# Designing a minibinder against a RelE/ParE family toxin

The target is a type II toxin-antitoxin system RelE/ParE family toxin from Chitinophagaceae.

Target sequence: MEKEIVWTKQAEADFWDIVTYLKECWPPEVLTRFEKALLVKTQLLQKQPSIGFKSHKHSRFRKTFVTKYYAIIYTVKKEQLVILRVVHVRMK

Starting binder sequence: MSELEKEAEKLAFALNDFAHEVAEKANKNGGSEETYAIIKNLYKYVGELMNAIESGAPKEKIEELIEKGSKFLEEAKKKIAQ

Co-folded model of the target and the binder:
Amino acid sequence: MEKEIVWTKQAEADFWDIVTYLKECWPPEVLTRFEKALLVKTQLLQKQPSIGFKSHKHSRFRKTFVTKYYAIIYTVKKEQLVILRVVHVRMK
Amino acid sequence: MSELEKEAEKLAFALNDFAHEVAEKANKNGGSEETYAIIKNLYKYVGELMNAIESGAPKEKIEELIEKGSKFLEEAKKKIAQ
């Protein structure tokens, strides 16, 4: 059974911050690629929620790349896949 | 980051890019269970490579992961190309 995708308030804010940044600083096709990659990734996560790797820093969470620049951090619950953050790959 | 760790990261991105390509086609056209198993294994190697880099794994471990990941990517590309 496919899990429901749920976005936290912070993850939604992360997404819109990225959209704003990409619109202001890059050609339009960069944003299009990010949005498409995110859609493909979320559809795949519904089918295969375990594909994200566990970071040793935050072992309760899984991480998976959207592009080489951005990743999502998420957790898997019984009936939900909860997207916690959308982050730059090299964020400290 | 060492040159070896840069090579491992490059491979992780290549595995991720190919998995994304395969997933996009499978979502659009329908994919077999074998296809989704290949996608899952591609992402498994992404995770192992990135965790090895993040944890500062020994050189020998990173070399092993690069060899295994590269071989799997090559084999997966051949299988999907059929």
């Amino acid at each position: 059974m496919e899990k429901e995708i749920v976005w936290t308030k912070q993850a939604e804010a992360d997404f819109w911050d990225i959209v704003t940044y990409l619109k202001e600083c890059w050609p339009p096709e960069v944003l299009t690629r990010f949005e498409k990659a995110l859609l493909v990734k979320t559809q795949l996560l519904q089918k295969q929620p375990s594909i994200g790797f566990k970071s040793h820093k935050h072992s309760r969470f899984r991480k998976t790349f959207v592009t080489k620049y951005y990743a999502i951090i998420y957790t898997v619950k019984k009936e939900q896949l909860v997207i916690l953050r959308v982050v730059h790959v090299r964020m400290k | 980051m060492s040159e070896l760790e840069k090579e491992a990261e490059k491979l992780a991105f290549a595995l991720n890019d190919f998995a994304h390509e395969v997933a996009e086609k499978a979502n659009k056209n329908g994919g077999s269970e074998e296809t989704y198993a290949i996608i899952k294994n591609l992402y498994k190697y992404v995770g192992e490579l990135m965790n090895a880099i993040e944890s500062g794994a020994p050189k020998e471990k990173i070399e092993e992961l690069i060899e295994k990941g590269s071989k799997f990517l090559e084999e997966a590309k051949k299988k999907i190309a059929q």

All structures and effects on binding described here are computed by a model rather than measured.

## Contacts along the binder's first two helices

The first design combines p.Tyr36His, p.Lys40His and p.Ser55Asn in the binder's second helix. Tyr36 rests against the target's Leu44, Lys47 and Gln48 and makes a backbone hydrogen bond with Gln48, while Lys40 and Ser55 only graze the target. The design ranks far lower than the start. It has no reliable placement on the target; losing the broad tyrosine ring is a plausible cause, though the mutations are not tested separately.

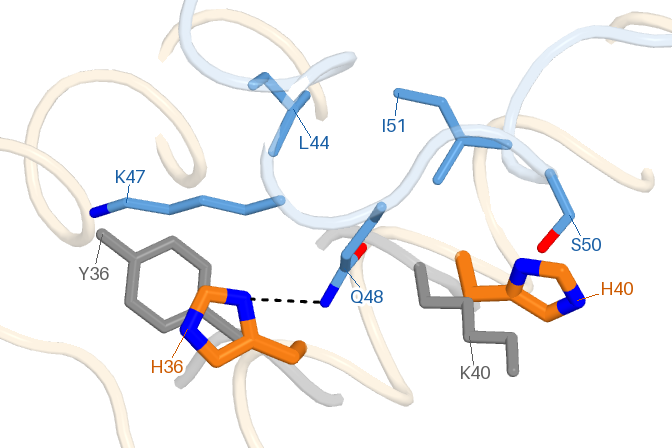
Binder mutations p.Tyr36His and p.Lys40His near target Leu44, Lys47, Gln48, Ser50 and Ile51, with old side chains gray, new ones orange and target residues blue. These views use one predicted model apiece and draw its polar contacts as dashes; some don't hold up in repeat predictions, and the text doesn't count them.

In the first helix, p.Ala12Ile, p.Asn16Ser and p.His20Gln come together. Ala12 has no steady contact, Asn16 lies against target Phe65, and His20 covers target Ala37 and Val40. This design comes out behind in the prediction. Its binding mode is uncertain, so contacts cannot tell us which mutation is responsible.

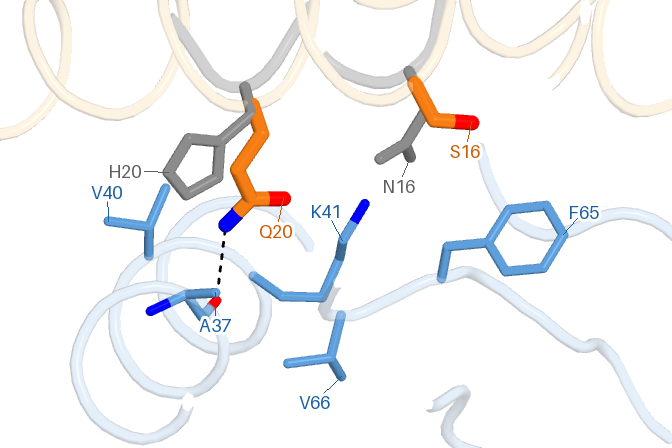
Mutations p.His20Gln and p.Asn16Ser with target Ala37, Val40, Lys41, Phe65 and Val66.

Binder Glu24 forms a salt bridge with target Lys36 and touches Val40. With p.Glu24His, the binder is predicted to bind more weakly. Histidine keeps the Val40 contact but loses the salt bridge, and binder Tyr36 slips off target Leu44 and Lys47. A negative charge probably suits this spot.

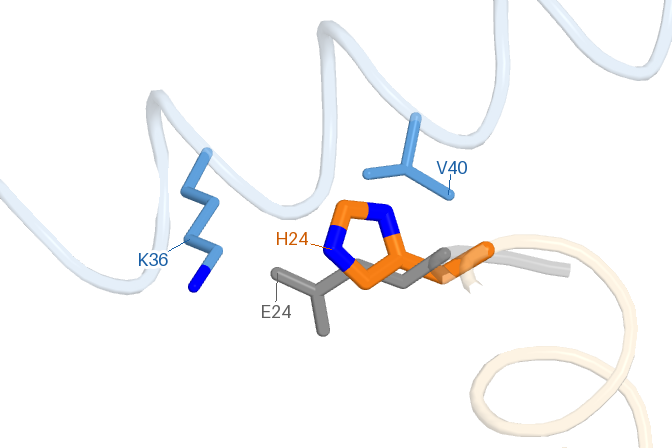
Mutation p.Glu24His with target Lys36 and Val40.

Next, p.Glu9Trp replaces the binder glutamate that pairs with target Arg90. The design ranks far lower, and the model cannot settle on a complex. The lost charge pair, the bulky indole ring or both could be responsible.

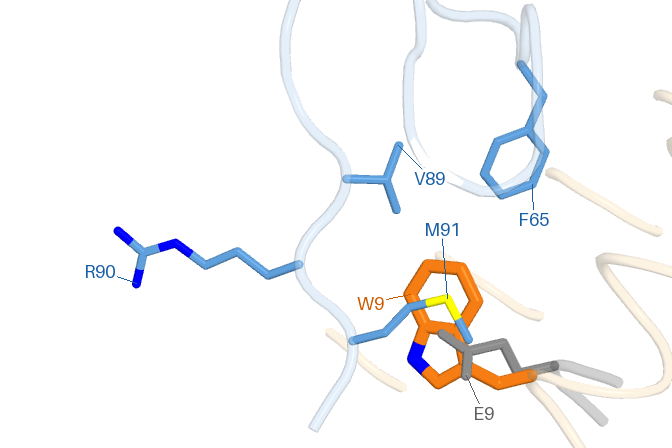
Mutation p.Glu9Trp with target Phe65, Val89, Arg90 and Met91.

The mutation p.Ile39Val removes one carbon from a binder side chain that leans on target Leu44. Predicted binding weakens. Valine still reaches Leu44, but binder Tyr36 loses its packing with target Lys47 and Gln48, suggesting that isoleucine helps seat the nearby ring.

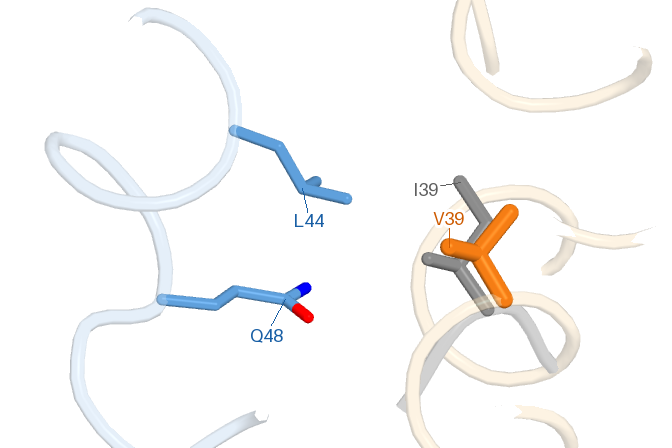
Mutation p.Ile39Val with target Leu44 and Gln48.

At the binder's N-terminus, p.Met1Gln changes a residue with no lasting target contact. The design ranks about level with the start. Glutamine only brushes target Arg90, apparently too lightly to matter. The starting sequence remains the best design so far.

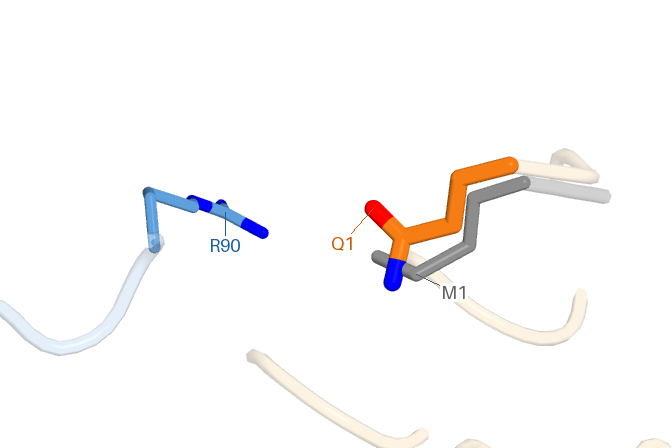
Mutation p.Met1Gln with target Arg90.

## Around the target's Lys41 and Leu44

The next design carries p.Asn16His, p.His20Gln and p.Asn27Leu. In the starting binder, Asn16 touches target Phe65, His20 touches Ala37 and Val40, and Asn27 hydrogen-bonds to Gln43. The design is predicted to bind far more tightly and becomes the best design so far, with all three mutations carried forward.

His16 stays against target Phe65, Gln20 hydrogen-bonds to Lys41, and Leu27 nestles against Gln43, Leu44 and Lys47. Leucine plausibly suits this patch because glutamine and lysine have nonpolar stems beneath their polar tips. No single mutation can take the credit, however, and p.His20Gln also appeared in a design that ranked lower.

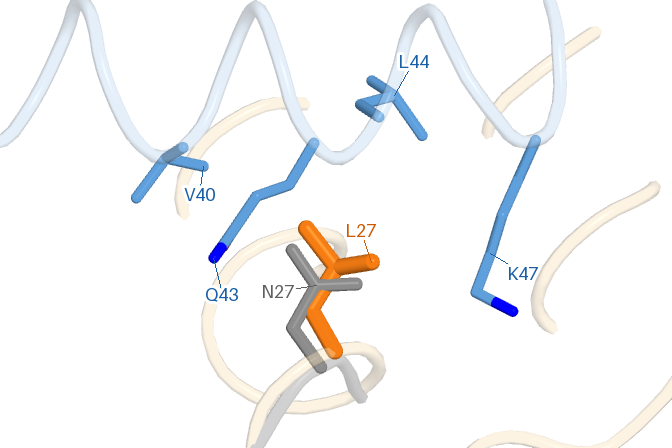
Mutation p.Asn27Leu with target Val40, Gln43, Leu44 and Lys47.

On this background come p.Ala37Phe, p.Ile39Glu and p.Lys40Gln. Binder Ala37 makes no steady contact, Ile39 meets target Leu44, and Lys40 skims Gln48, Ser50 and Ile51. The combination falls far behind in the prediction.

Glu39 hydrogen-bonds to target Gln48 instead of covering Leu44, while Phe37 and Gln40 find no stable partner. Binder Leu27 loses target Gln43 and Leu44, and binder Tyr36 loses Lys47. Although binder His16 gains hydrogen bonds to target Lys41 and the Phe65 backbone, these seem a poor exchange for the nonpolar packing.

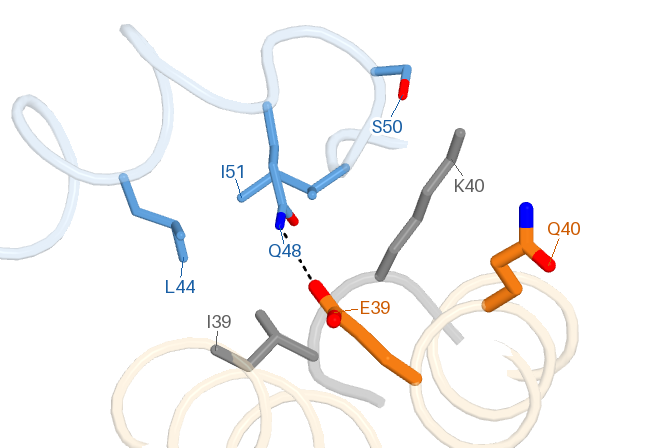
Mutations p.Ile39Glu and p.Lys40Gln with target Leu44, Gln48, Ser50 and Ile51.

Binder Tyr43 hydrogen-bonds to target Lys41 and lies against Leu44 and Ile51. With p.Tyr43His alone, the design ranks far higher, so His43 joins the best design so far. Histidine preserves the Lys41 bond and Ile51 contact but gives up Leu44. Its smaller ring may let the surfaces fit together better, though its own contacts do not explain so large a gain.

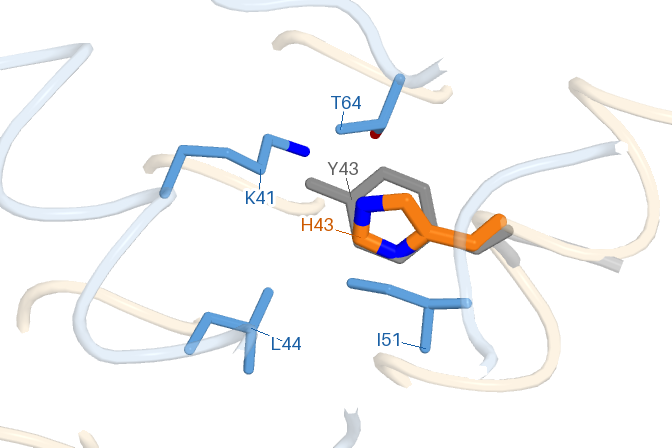
Mutation p.Tyr43His with target Lys41, Leu44, Ile51 and Thr64.

## The target's helix face and the Phe53–Phe65 surface

Now p.Phe13Asp, p.Ala23Leu and p.Gly47Ser are made together. Binder Phe13 sits against target Phe65 and Lys68, Ala23 against Leu44, and Gly47 only just reaches Phe53. Predicted binding is much weaker, and no dependable arrangement emerges. Placing a charge beside Phe65 or crowding Leu44 could each be costly.

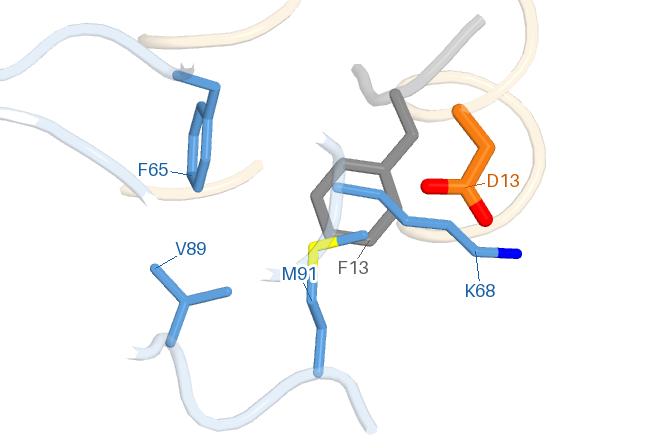
Mutation p.Phe13Asp with target Phe65, Lys68, Val89 and Met91.

The single mutation p.Ala23Ile enlarges the binder's small side chain facing target Leu44. This design ranks far lower. Isoleucine touches both Val40 and Leu44 on the target, and binder Lys40 gains Ile51, but binder Leu27 loses Leu44 and binder Val46 loses Phe53. The branched side chain probably wedges the surfaces apart: a residue can gain contacts at its neighbors' expense.

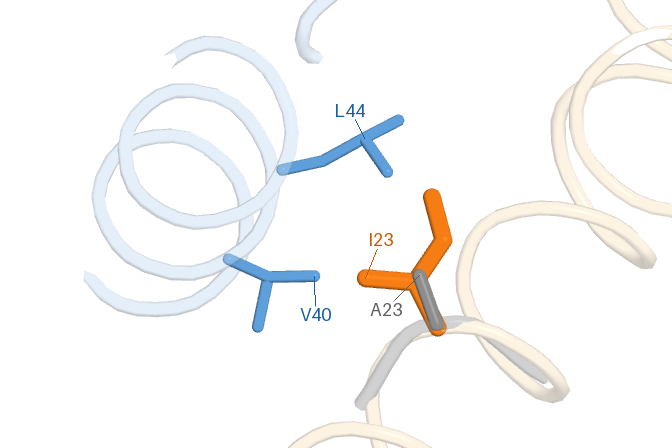
Mutation p.Ala23Ile with target Val40 and Leu44.

With p.Glu54Arg, the charge is reversed at a binder position that lightly touches target Ser55 and Lys57. The prediction is essentially unchanged. Arginine lies along Ser55 and hydrogen-bonds to its backbone, but such an exposed bond may offer little over one with water. Glu54 stays.

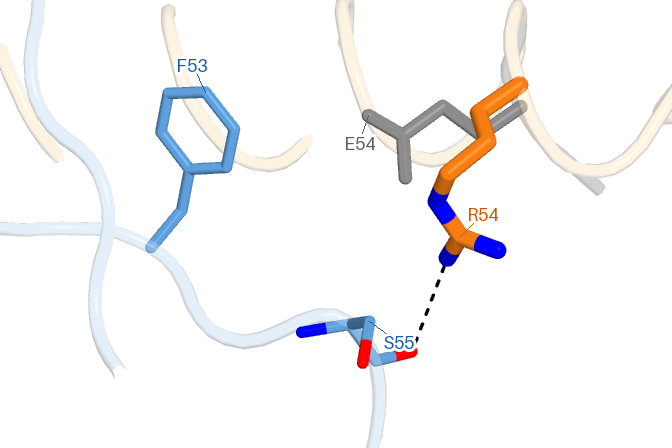
Mutation p.Glu54Arg with target Phe53 and Ser55.

The mutation p.Leu27Lys alters the binder residue spanning target Gln43, Leu44 and Lys47. The design comes out behind the best design so far. Lysine retains only Gln43, and its positive charge is likely unwelcome near Lys47. This supports a role for leucine's nonpolar packing here.

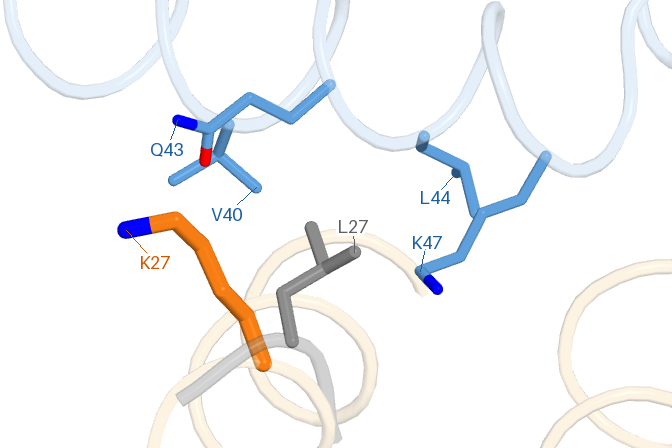
Mutation p.Leu27Lys with target Val40, Gln43, Leu44 and Lys47.

Another design combines p.Phe13Met, p.Glu24Asp and p.His43Tyr. Binder Phe13 contacts target Phe65 and Lys68, Glu24 contacts Lys36 and Val40, and His43 contacts Lys41 and Ile51. The result is predicted to bind far more weakly.

Each replacement keeps those partners, and Tyr43 regains target Leu44. Elsewhere, binder His16 loses the packing and backbone hydrogen bond it has by now made with target Val66, binder Val46 loses Phe53, and binder Lys28 approaches the like-charged target Lys36. The return to tyrosine probably contributes, given the earlier comparison at position 43, but the other mutations may too.

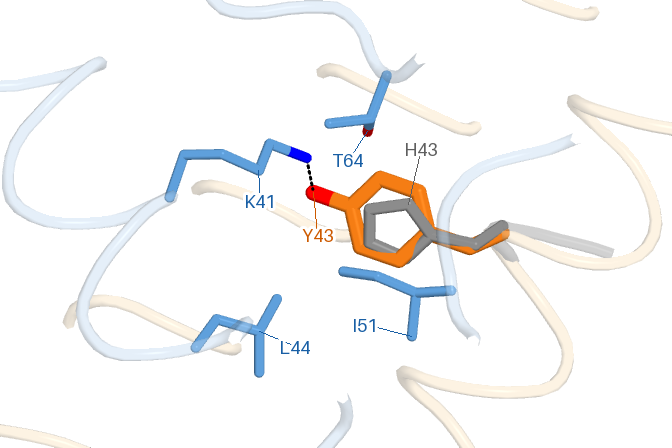
Mutation p.His43Tyr with target Lys41, Leu44, Ile51 and Thr64.

Binder Val46 lies against the rings of target Phe53 and Phe65. After p.Val46Asn, the design ranks lower. Asparagine keeps only Phe65, and its polar amide is probably a poor match for this aromatic surface.

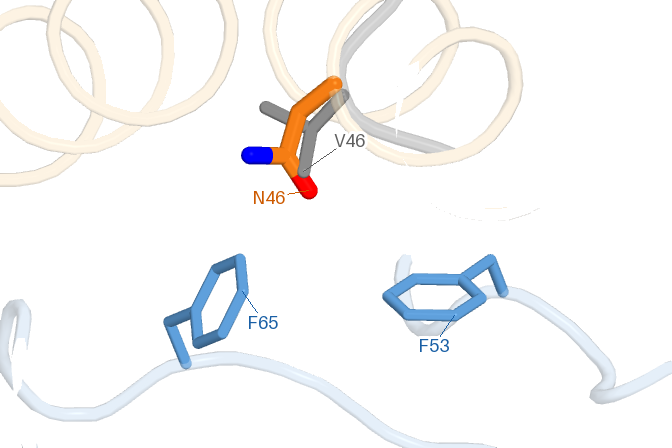
Mutation p.Val46Asn with target Phe53 and Phe65.

Next come p.Gln20Asp, p.His43Tyr and p.Gly47Ser. Binder Gln20 hydrogen-bonds to target Lys41 and the Ala37 backbone, His43 engages Lys41 and Ile51, and Gly47 grazes Phe53. The design ends up far behind in the prediction.

Asp20 forms a salt bridge with target Lys41 but cannot donate the bond to Ala37. Tyr43 meets Leu44 and Ile51 without bonding to Lys41, and Ser47 touches Phe53. Binder His16 leaves target Val66 for hydrogen bonds to Lys41 and the Phe65 backbone. Both reversions to Tyr43 thus accompany the loss of Val66, hinting that His43 helps His16 sit there.

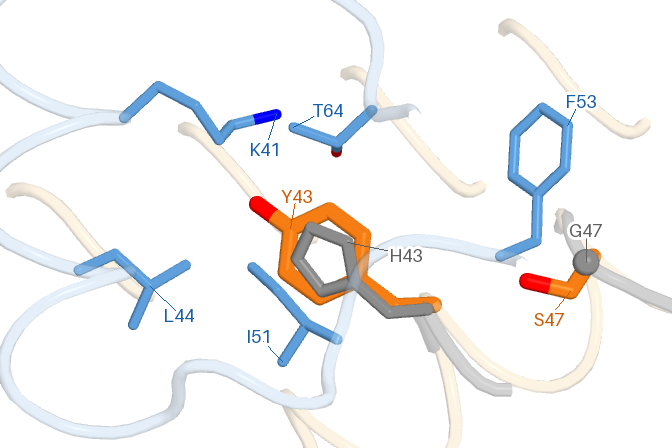
Mutations p.His43Tyr and p.Gly47Ser with target Lys41, Leu44, Ile51, Phe53 and Thr64.

## The target's Lys36–Gln48 stretch

The mutation p.Ile39Gln changes the binder isoleucine resting on target Leu44. Weaker binding is predicted. Glutamine still touches Leu44, but binder Leu27 loses target Leu44 and Lys47, and binder Tyr36 loses Lys47. Valine, glutamate and glutamine at position 39 all coincide with disturbed neighbors, so isoleucine's shape and nonpolar character both seem to matter.

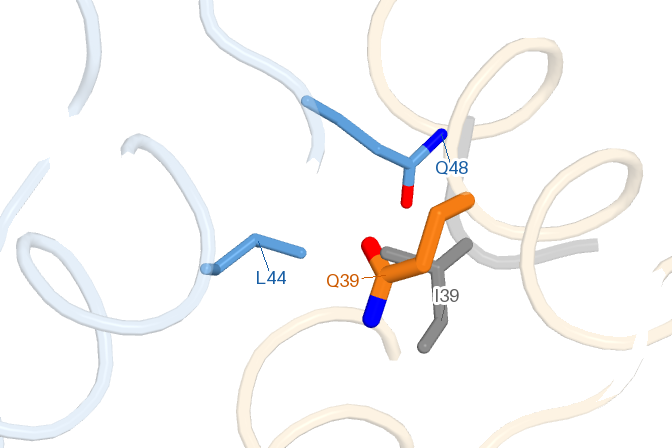
Mutation p.Ile39Gln with target Leu44 and Gln48.

In the design with p.Phe13Asp, p.Glu24Arg and p.Leu27Phe, the replaced binder residues touch target Phe65 and Lys68, Lys36 and Val40, and Gln43, Leu44 and Lys47, respectively. It ranks far lower, with no trustworthy model of the complex. Arginine could repel Lys36, aspartate removes an aromatic contact, and phenylalanine may crowd its site, but these effects cannot be separated.

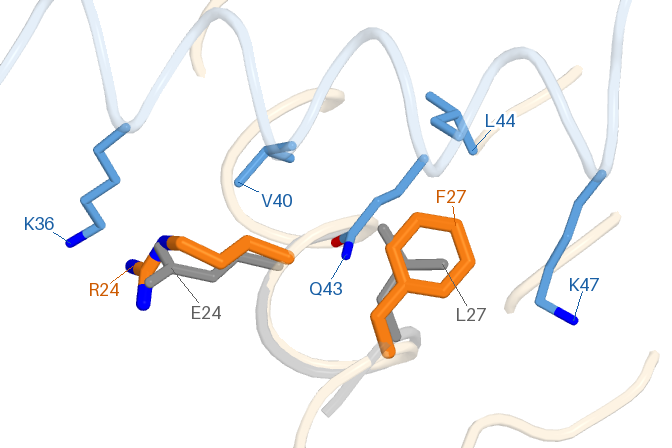
Mutations p.Leu27Phe and p.Glu24Arg, laid onto the earlier design's pose, with target Lys36, Val40, Gln43, Leu44 and Lys47.

## What the target wants from a binder

The best design overall carries p.Asn16His, p.His20Gln, p.Asn27Leu and p.Tyr43His. It ranks far higher than the start, and its interface is predicted with confidence.

Final binder sequence: MSELEKEAEKLAFALHDFAQEVAEKALKNGGSEETYAIIKNLHKYVGELMNAIESGAPKEKIEELIEKGSKFLEEAKKKIAQ

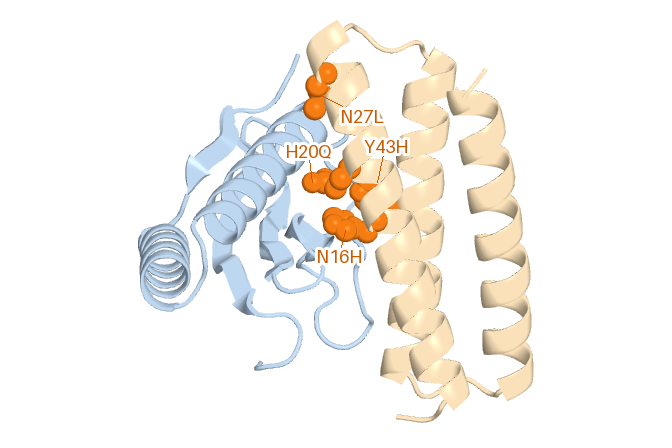
The final complex, with the target pale blue, the binder pale orange and side chains that differ from the start as orange spheres.

The predictions favor closely fitted packing on two target patches. Around Leu44, the binder is best served by small Ala23, aliphatic Leu27 and Ile39, and aromatic Tyr36. At Phe53 and Phe65, it uses nonpolar Val46 and Met50, with Phe13 covering Phe65 and Lys68. The evidence for Phe13 and Tyr36 comes from combined mutations, and Met50 is never varied.

Between these patches, the predictions favor histidine over tyrosine at binder position 43. His43 and Gln20 hydrogen-bond to target Lys41, while Gln20 and His16 reach the target backbone at Ala37 and Val66. At the edges, the favored acidic residues Glu9 and Glu24 pair with target Arg90 and Lys36, and the untested binder Asn51 bonds to the target's Lys54 backbone.

The predictions argue against added bulk at binder position 23, lysine at 27, shorter or polar side chains at 39, a polar one at 46, and removing either salt bridge. They favor a new contact only when the packing around it survives.